# Nanobody design against a LytTR-type domain

The starting design is a 115-residue nanobody (VHH) directed at an HTH LytTR-type domain-containing protein from Eubacteriales. All structures and outcomes here come from computational prediction, with no binding measured.

Target sequence: MFYFYSEGKKLRLPIKQIIYAEILNHDLYITTNGWGTVHSRMTLAAFLEKMPDNFIRIHHSYVINTDFLMGVGYRECTVAGNVVLPVARGMQKTIEKYFV

Starting nanobody: EVQLVESGGGLVQAGESLRLSCAASGSISRILLMGWYRQPPGKQREGVAAIDRDGEIDYAESVKGRFAISKANAKNTVYLQMNSLRPEDTAVYYCKVIANFRLYWGQGTQVTVSS

The predicted pose of the binder on its target:
């Protein structure tokens, strides 16, 4: 379980349900498989430090759970729900390793 | 829905330049990435250049130093300046956009480079 604060409440999510996270204007948005999208005021780096090794930062604004990675293209990837996210130049080779 | 309109292709001689453009329109909340792919005759579609929301740019090795990608955010438009064109650059060029967490493709524009 991942524990976090949202709007003054302490909440929790099953880590295995997390698909990806986005940082936008100092708020972290976490999209899940079946628990909706939640937000918390934390950095993407702080979030990633609490995640197991199957989570990778693919872009300065995005972390994905590689268990939900469906496809990889040029500077983009697709995660569960047909969600397409950008991949930073330096992460292209790293993310391609998941499709060997 | 998002629509992409490409323009700027054509027939040129080796060593000449072309500028491609692609305008995105429709129901757009956010554009996360804009870029270009190409499909050479008889080959698979390959990535050429991409520019993300924050202006970070990437190129395929075969086009580095010759091609330049840029964008006009106010117009939701991406450009590809193609200099020092070679016959092997001959392909259908496709605009690619990640908008609203979905991938959209343009119709393609033919670029033909004769020797």

Numbering runs sequentially along each chain rather than following an antibody scheme. The nanobody's CDR1 reaches the target's Glu22, Arg75 and Pro86, while CDR2 lies along target residues His59 to Ser61, Tyr74, Arg75 and Arg89. CDR3 meets Glu76 and the target strand from Val83 to Leu85. The nanobody's Tyr37, in the framework, and Lys96, in CDR3, hydrogen-bond to the backbone of target Tyr74. Each round makes one edit to the nanobody and compares the result with the best design so far.

## Round 1: D58W

Asp58 in CDR2 hydrogen-bonds to the target's Tyr74 through both backbone and side chain, and rests against Tyr74, Arg75 and Arg89. The edit puts tryptophan in its place.

Predicted binding is greatly reduced, and the nanobody can no longer be placed reliably on the target. The indole ring is probably too bulky for a spot enclosed by long target side chains.

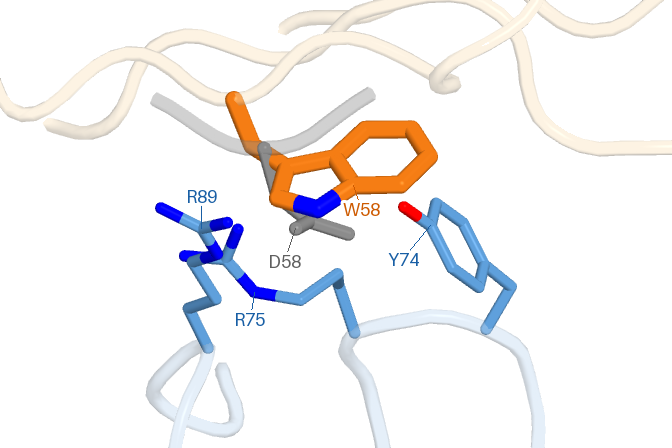
D58W beside Tyr74, Arg75 and Arg89, with the old side chain in gray, the new one in orange and target residues in blue. The close-ups each come from a single predicted structure, whose polar contacts are dashed; the discussion ignores those that don't recur across predictions.

## Round 2: L32I

Leu32 in CDR1 makes a hydrophobic contact with the target's Pro86. Isoleucine has the same volume but branches closer to the backbone.

Predicted affinity decreases sharply, with no dependable binding arrangement. Branching at the beta carbon may strain the loop or spoil the fit against the proline ring.

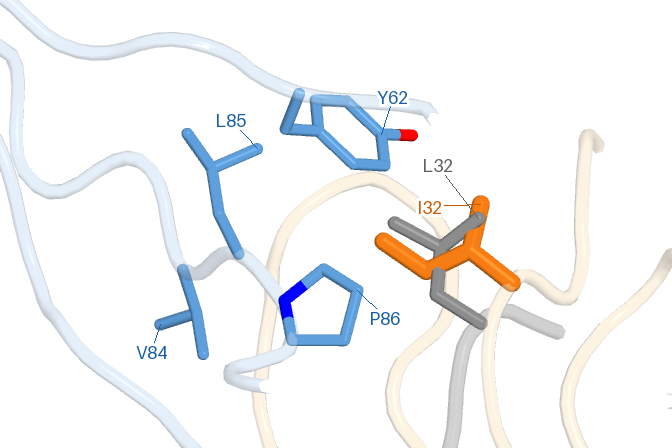
L32I with target Tyr62, Val84, Leu85 and Pro86.

## Round 3: D58L

Leucine replaces Asp58, setting a nonpolar group where the carboxylate meets the target's Tyr74, Arg75 and Arg89.

The edit reduces predicted binding. Leu58 keeps the backbone hydrogen bond and the same neighbors, and also reaches target Gln92, but the side-chain hydrogen bond to Tyr74 is gone. Extra nonpolar contact seems a poor substitute in these polar surroundings.

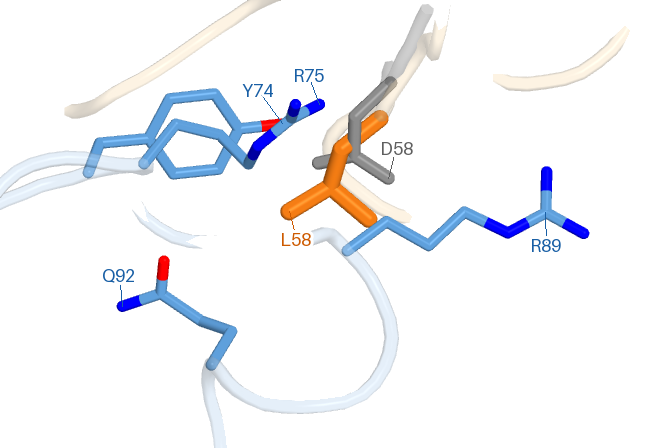
D58L with target Tyr74, Arg75, Arg89 and Gln92.

## Round 4: F101L

Phe101 in CDR3 lies against the target's Val83 and Leu85, and its backbone pairs with that of Val84. Leucine is also hydrophobic, but smaller and not aromatic.

Predicted affinity decreases. Leu101 retains the backbone pairing and the Val83 contact but loses Leu85, and the nanobody's Arg53 lets go of target Ser61. The broader ring likely covers this strand more completely.

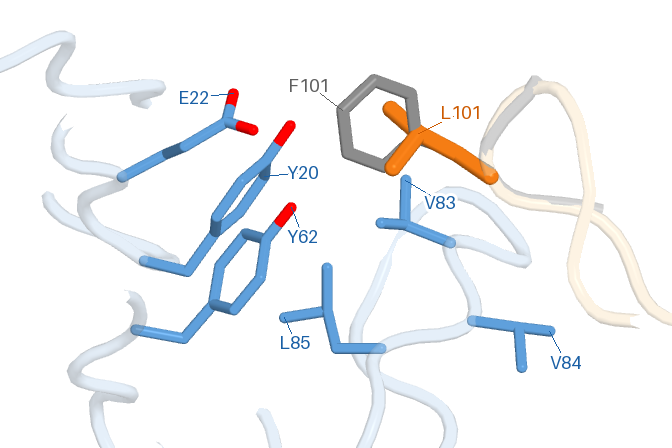
F101L with target Tyr62, Val83, Val84 and Leu85 among the residues drawn.

## Round 5: D52F

Asp52 in CDR2 forms a hydrogen bond with the target's His59. It is changed to phenylalanine.

The result is a large drop in predicted binding, and the position of the nanobody becomes uncertain. Phenylalanine cannot supply the hydrogen bond, and its ring may crowd a site suited to a short polar group.

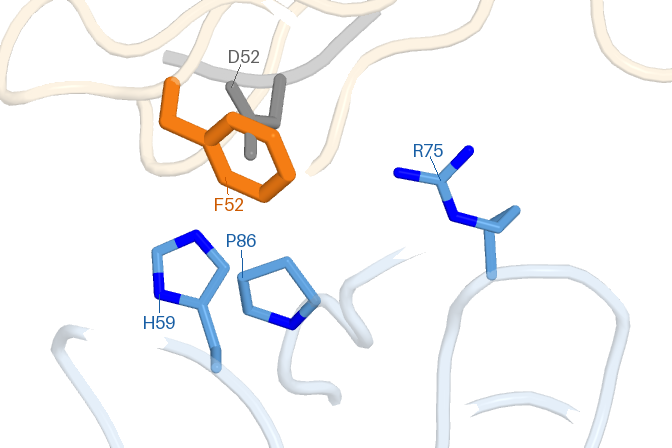
D52F with target His59, Arg75 and Pro86.

## Round 6: F101S

Serine replaces Phe101, exchanging the ring that covers the target's Val83 and Leu85 for a small hydroxyl group.

Predicted affinity falls steeply, and no trustworthy complex emerges. Together with the milder loss for leucine, this suggests that the position depends on hydrophobic surface. Serine could still pair through its backbone, but that is apparently not enough.

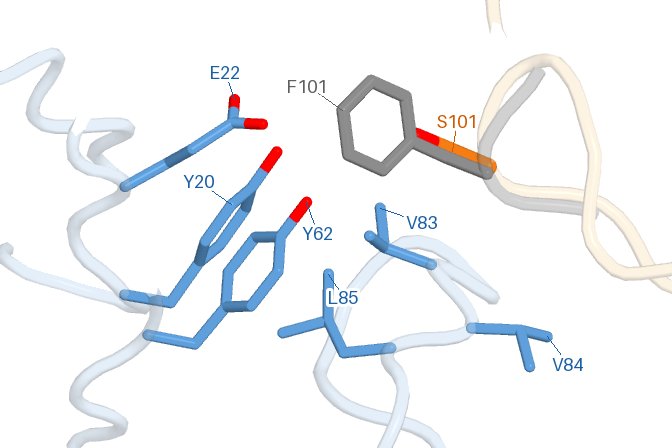
F101S with target Tyr62, Val83, Val84 and Leu85 among the residues drawn.

## Round 7: L32V

Leu32, the CDR1 contact with the target's Pro86, is shortened to valine.

Predicted binding is reduced, though less than with isoleucine, and the placement is again unreliable. Both replacements are beta-branched, which points to a preference for leucine's shape over hydrophobicity alone.

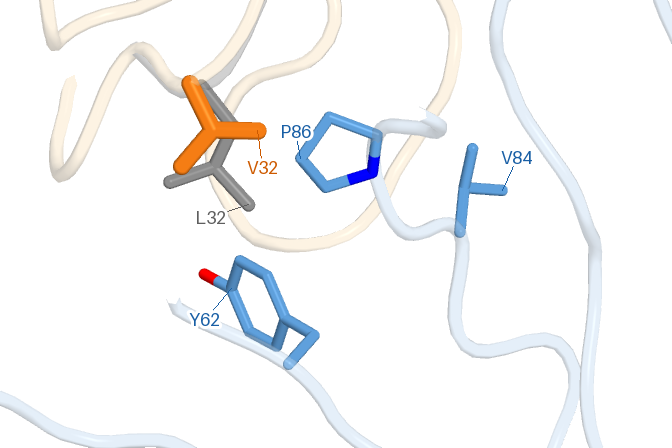
L32V with target Tyr62, Val84 and Pro86.

## Round 8: D54Y

Asp54 in CDR2 touches and hydrogen-bonds to His60, in a target loop. The edit introduces the much larger tyrosine.

Here predicted affinity decreases. Tyr54 spreads across target His59, His60 and Ser61 and hydrogen-bonds to Ser61, but the bond to His60 disappears, as does the one from nanobody Arg53 to Ser61. The ring may displace polar contacts worth more than the surface it adds.

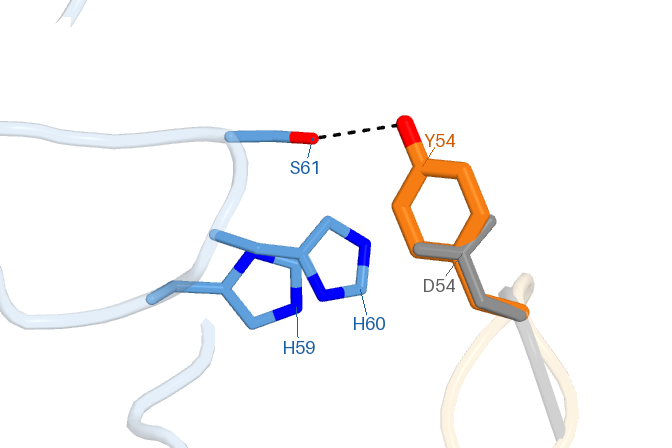
D54Y with target His59, His60 and Ser61.

## Round 9: D58N

Asp58, bonded to the target's Tyr74 and flanked by Arg75 and Arg89, becomes asparagine, which is similar in shape but neutral.

Predicted binding is strongly reduced, and no well-defined arrangement is found. An amide may suit the nearby arginines less well than a carboxylate of the same size, but there are no reliable contacts to explain so large an effect.

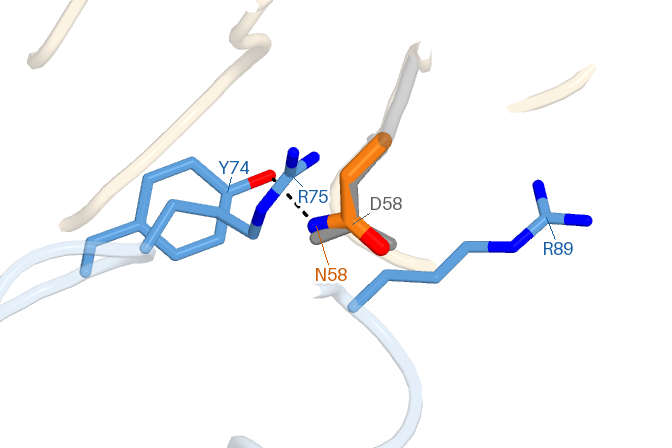
D58N with target Tyr74, Arg75 and Arg89.

## Round 10: E56D

Glu56 in CDR2 only grazes the target's Arg75. Aspartate keeps the negative charge on a chain one carbon shorter.

Predicted binding is improved, and E56D is carried forward into the best design so far. Asp56 forms a salt bridge with Arg75. The shorter, less flexible side chain probably holds its carboxylate where the arginine can meet it.

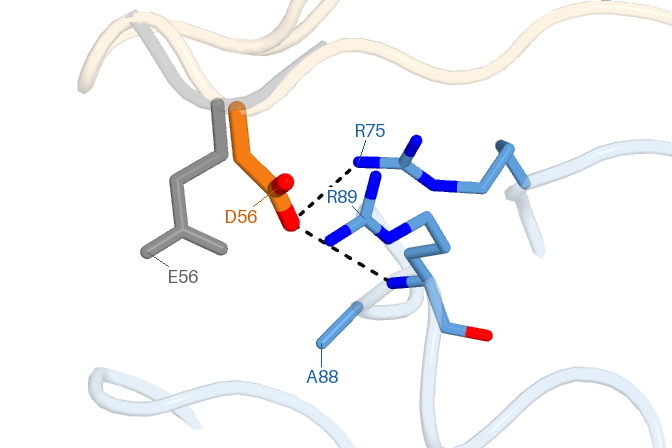
E56D with target Arg75, Ala88 and Arg89.

## Round 11: R30H

Arg30 in CDR1 makes a salt bridge with Glu22, on a target strand. It is replaced by histidine.

The change lowers predicted affinity. His30 makes no lasting contact with the target. Being shorter and mostly uncharged at neutral pH, it likely lacks both the reach and the charge to engage Glu22.

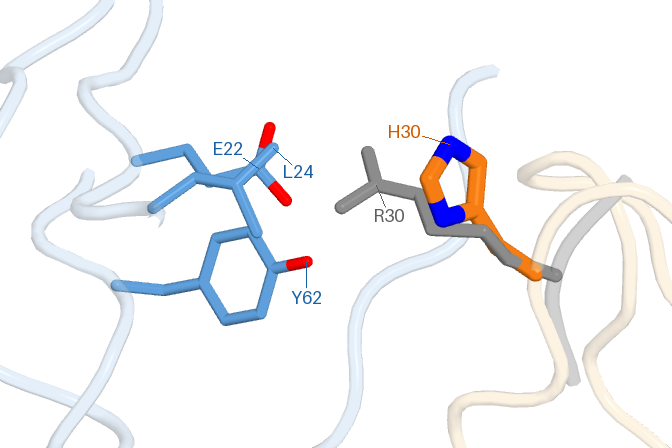
R30H with target Glu22, Leu24 and Tyr62.

## Round 12: L103V

Leu103 in CDR3 rests against the target's Val84. The edit substitutes the smaller valine.

Predicted binding is reduced. Val103 still touches Val84, but contacts shift elsewhere. The nanobody's Arg53 gains a salt bridge to target Glu22 and a hydrogen bond to Tyr62, and its Asp54 bonds to Ser61. Meanwhile, target Arg75 loses its contacts with nanobody Leu33 and Ala50 and a salt bridge with Asp52. The shorter side chain may let the nanobody tilt away from Arg75, at a cost the new bonds do not repay.

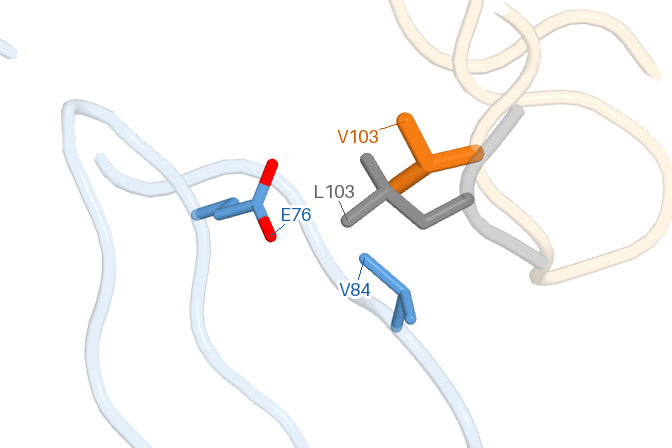
L103V with target Glu76 and Val84.

## Round 13: I98Y

Ile98 in CDR3 sits against the target's Glu76 and Val84. Tyrosine brings a longer, aromatic side chain to this spot.

There is a large decrease in predicted affinity, and the nanobody has no settled position. The space beside the target strand probably fits a compact aliphatic group but not a rigid ring.

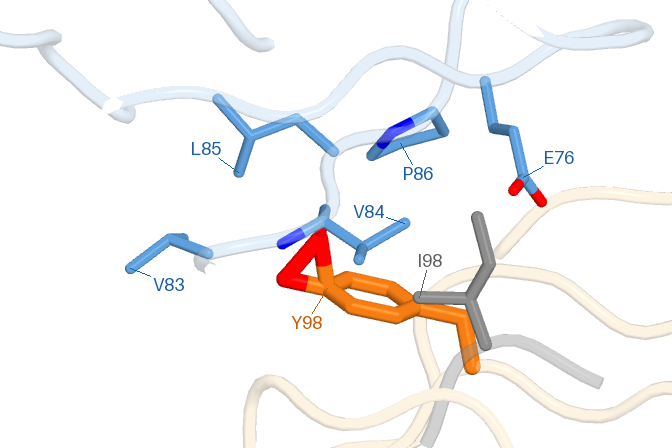
I98Y with target Glu76 and Val83 to Pro86.

## Round 14: D58K

Lysine replaces Asp58, reversing the charge next to the target's Tyr74, Arg75 and Arg89.

Predicted binding is much reduced. Lys58 keeps those neighbors and the backbone bond to Tyr74, and nanobody Asp56 gains contact with Arg89, but the side-chain hydrogen bond is lost. Repulsion between the lysine and the target arginines is a likely added penalty.

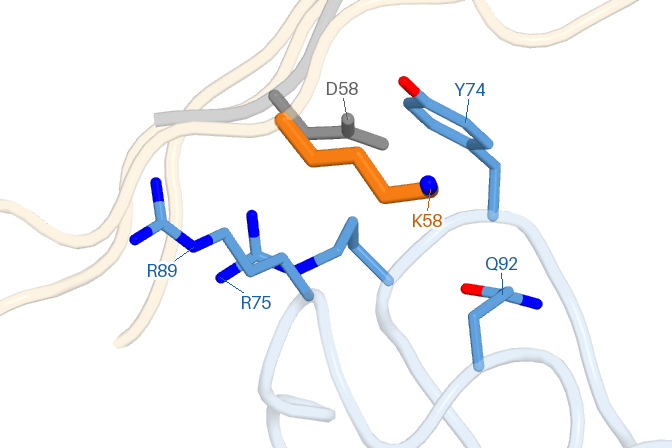
D58K with target Tyr74, Arg75, Arg89 and Gln92.

## Round 15: D58Q

Glutamine, a longer and neutral polar residue, takes the place of Asp58 among the target's Tyr74, Arg75 and Arg89.

Predicted affinity decreases. Gln58 touches the same residues and keeps the backbone bond, but its side chain makes no hydrogen bond to Tyr74. Nanobody Asp56 picks up contact with Arg89, and Ala60 regains a backbone bond to Tyr74. The amide may simply extend too far to bond as aspartate does.

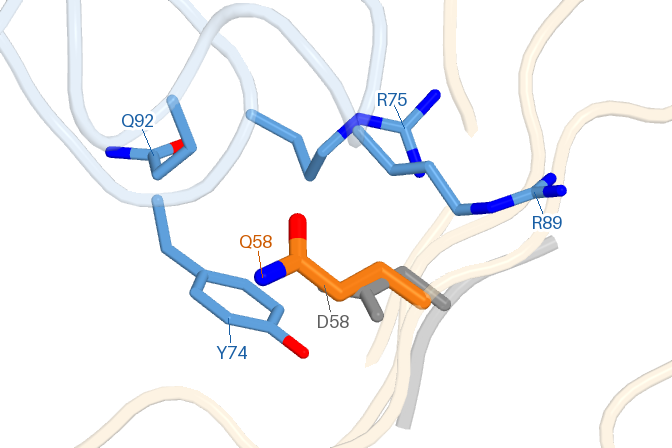
D58Q with target Tyr74, Arg75, Arg89 and Gln92.

## Round 16: I57V

Ile57 in CDR2 hydrogen-bonds through its backbone to the target's Arg89. Valine trims one carbon from the side chain.

Predicted binding is essentially unchanged, and the edit is not kept. Val57 only brushes Arg75 and Arg89, without the backbone bond. Neither that bond nor the extra carbon seems to contribute much in this design.

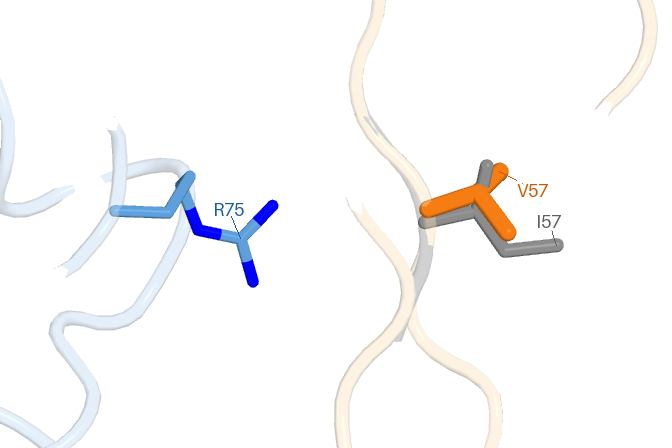
I57V with target Arg75.

## Round 17: R53F

Arg53 in CDR2 hydrogen-bonds to the target's Ser61. Phenylalanine exchanges this flexible, charged side chain for an aromatic ring.

Predicted affinity increases, and R53F joins E56D in the best design so far. Phe53 settles against target His59, Tyr62 and Pro86, while nanobody Arg102 comes into contact with Asn82. These ring-shaped target side chains offer a surface suited to an aromatic partner, and burying it probably outweighs the lost hydrogen bond.

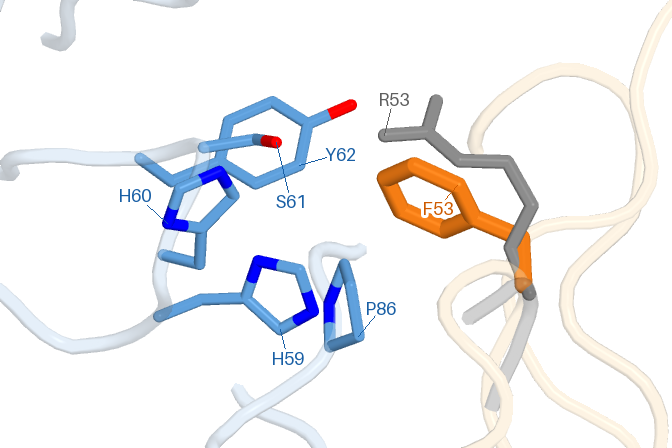
R53F with target His59, His60, Ser61, Tyr62 and Pro86.

## Round 18: D54E

In the best design so far, Asp54 touches the target's His60 without hydrogen-bonding to it. Glutamate extends the same charge by one carbon.

The edit leaves predicted binding about the same and is not carried forward. Glu54 touches target His59 and His60 and hydrogen-bonds to His60 and Ser61, while nanobody Arg102 loses contact with Asn82. The gains and the loss may cancel, or the new bonds may add little because they compete with water.

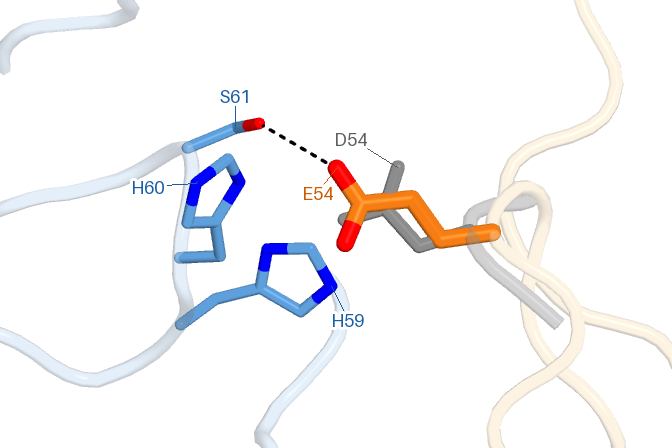
D54E with target His59, His60 and Ser61.

## Round 19: D58S

Serine replaces Asp58, putting a short, neutral hydroxyl where the carboxylate bonds to the target's Tyr74 and lies against Arg75 and Arg89.

Predicted binding is improved, and the edit is kept. Ser58 hydrogen-bonds to both Tyr74 and Arg75 and stays against Arg75. Nanobody Asp56 adds a backbone bond to Arg75, and Ile98 now reaches target Leu85 and Pro86. Serine is the only replacement tried here that is smaller than aspartate, so it may let the surfaces close up while still hydrogen-bonding. A negative charge is evidently not required, at least with Asp56 nearby.

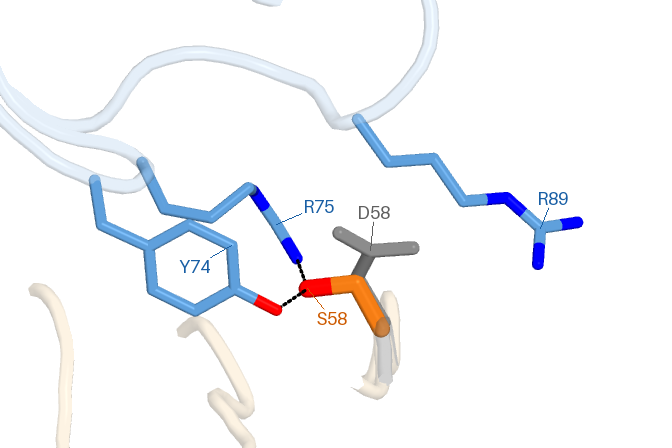
D58S with target Tyr74, Arg75 and Arg89.

## The final design

The best design overall carries R53F, E56D and D58S, all in CDR2. Its predicted binding is greatly improved over the start, and its interface is modelled with confidence.

Final nanobody: EVQLVESGGGLVQAGESLRLSCAASGSISRILLMGWYRQPPGKQREGVAAIDFDGDISYAESVKGRFAISKANAKNTVYLQMNSLRPEDTAVYYCKVIANFRLYWGQGTQVTVSS

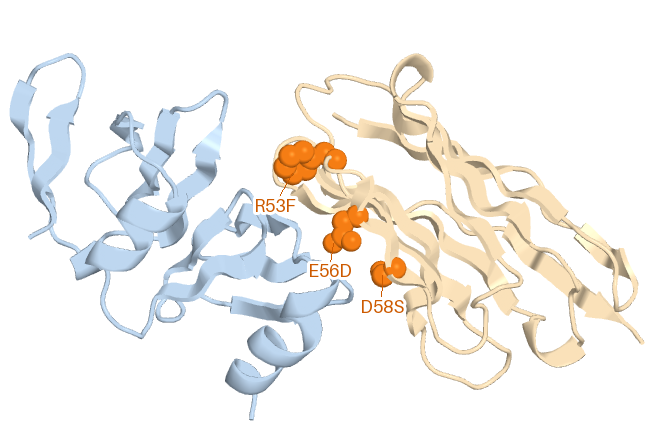
The whole final complex, with the target in pale blue, the nanobody in pale orange and the side chains that differ from the start as orange spheres.

## What this target wants from a binder

Around the target's Tyr74, Arg75 and Arg89, the predictions favor short polar side chains. In the final model, nanobody Asp56 forms salt bridges with both arginines, Asp52 pairs with Arg75 and hydrogen-bonds to His59, and Ser58 bonds to Tyr74 and Arg75. The nanobody's Tyr37 and Lys96 hold the Tyr74 backbone, though neither was varied. Positive charge is favored at nanobody position 30, where arginine reaches target Glu22.

Along the target's Val83 to Pro86 and neighboring Tyr62, the predictions favor hydrophobic groups of particular shapes: phenylalanine at nanobody positions 53 and 101, leucine at 32 and 103, and isoleucine at 98. Position 54 accepts either acidic residue, and 57 accepts isoleucine or valine.

The predictions argue against aromatic rings at nanobody positions 52, 54, 58 and 98, beta-branching at 32, and smaller side chains at 30, 101 and 103. At 58, every replacement tried other than serine lowers predicted affinity, even the closely similar asparagine. Additional contacts do not by themselves improve predicted binding, especially when they come at the expense of those with target Tyr74 and Arg75.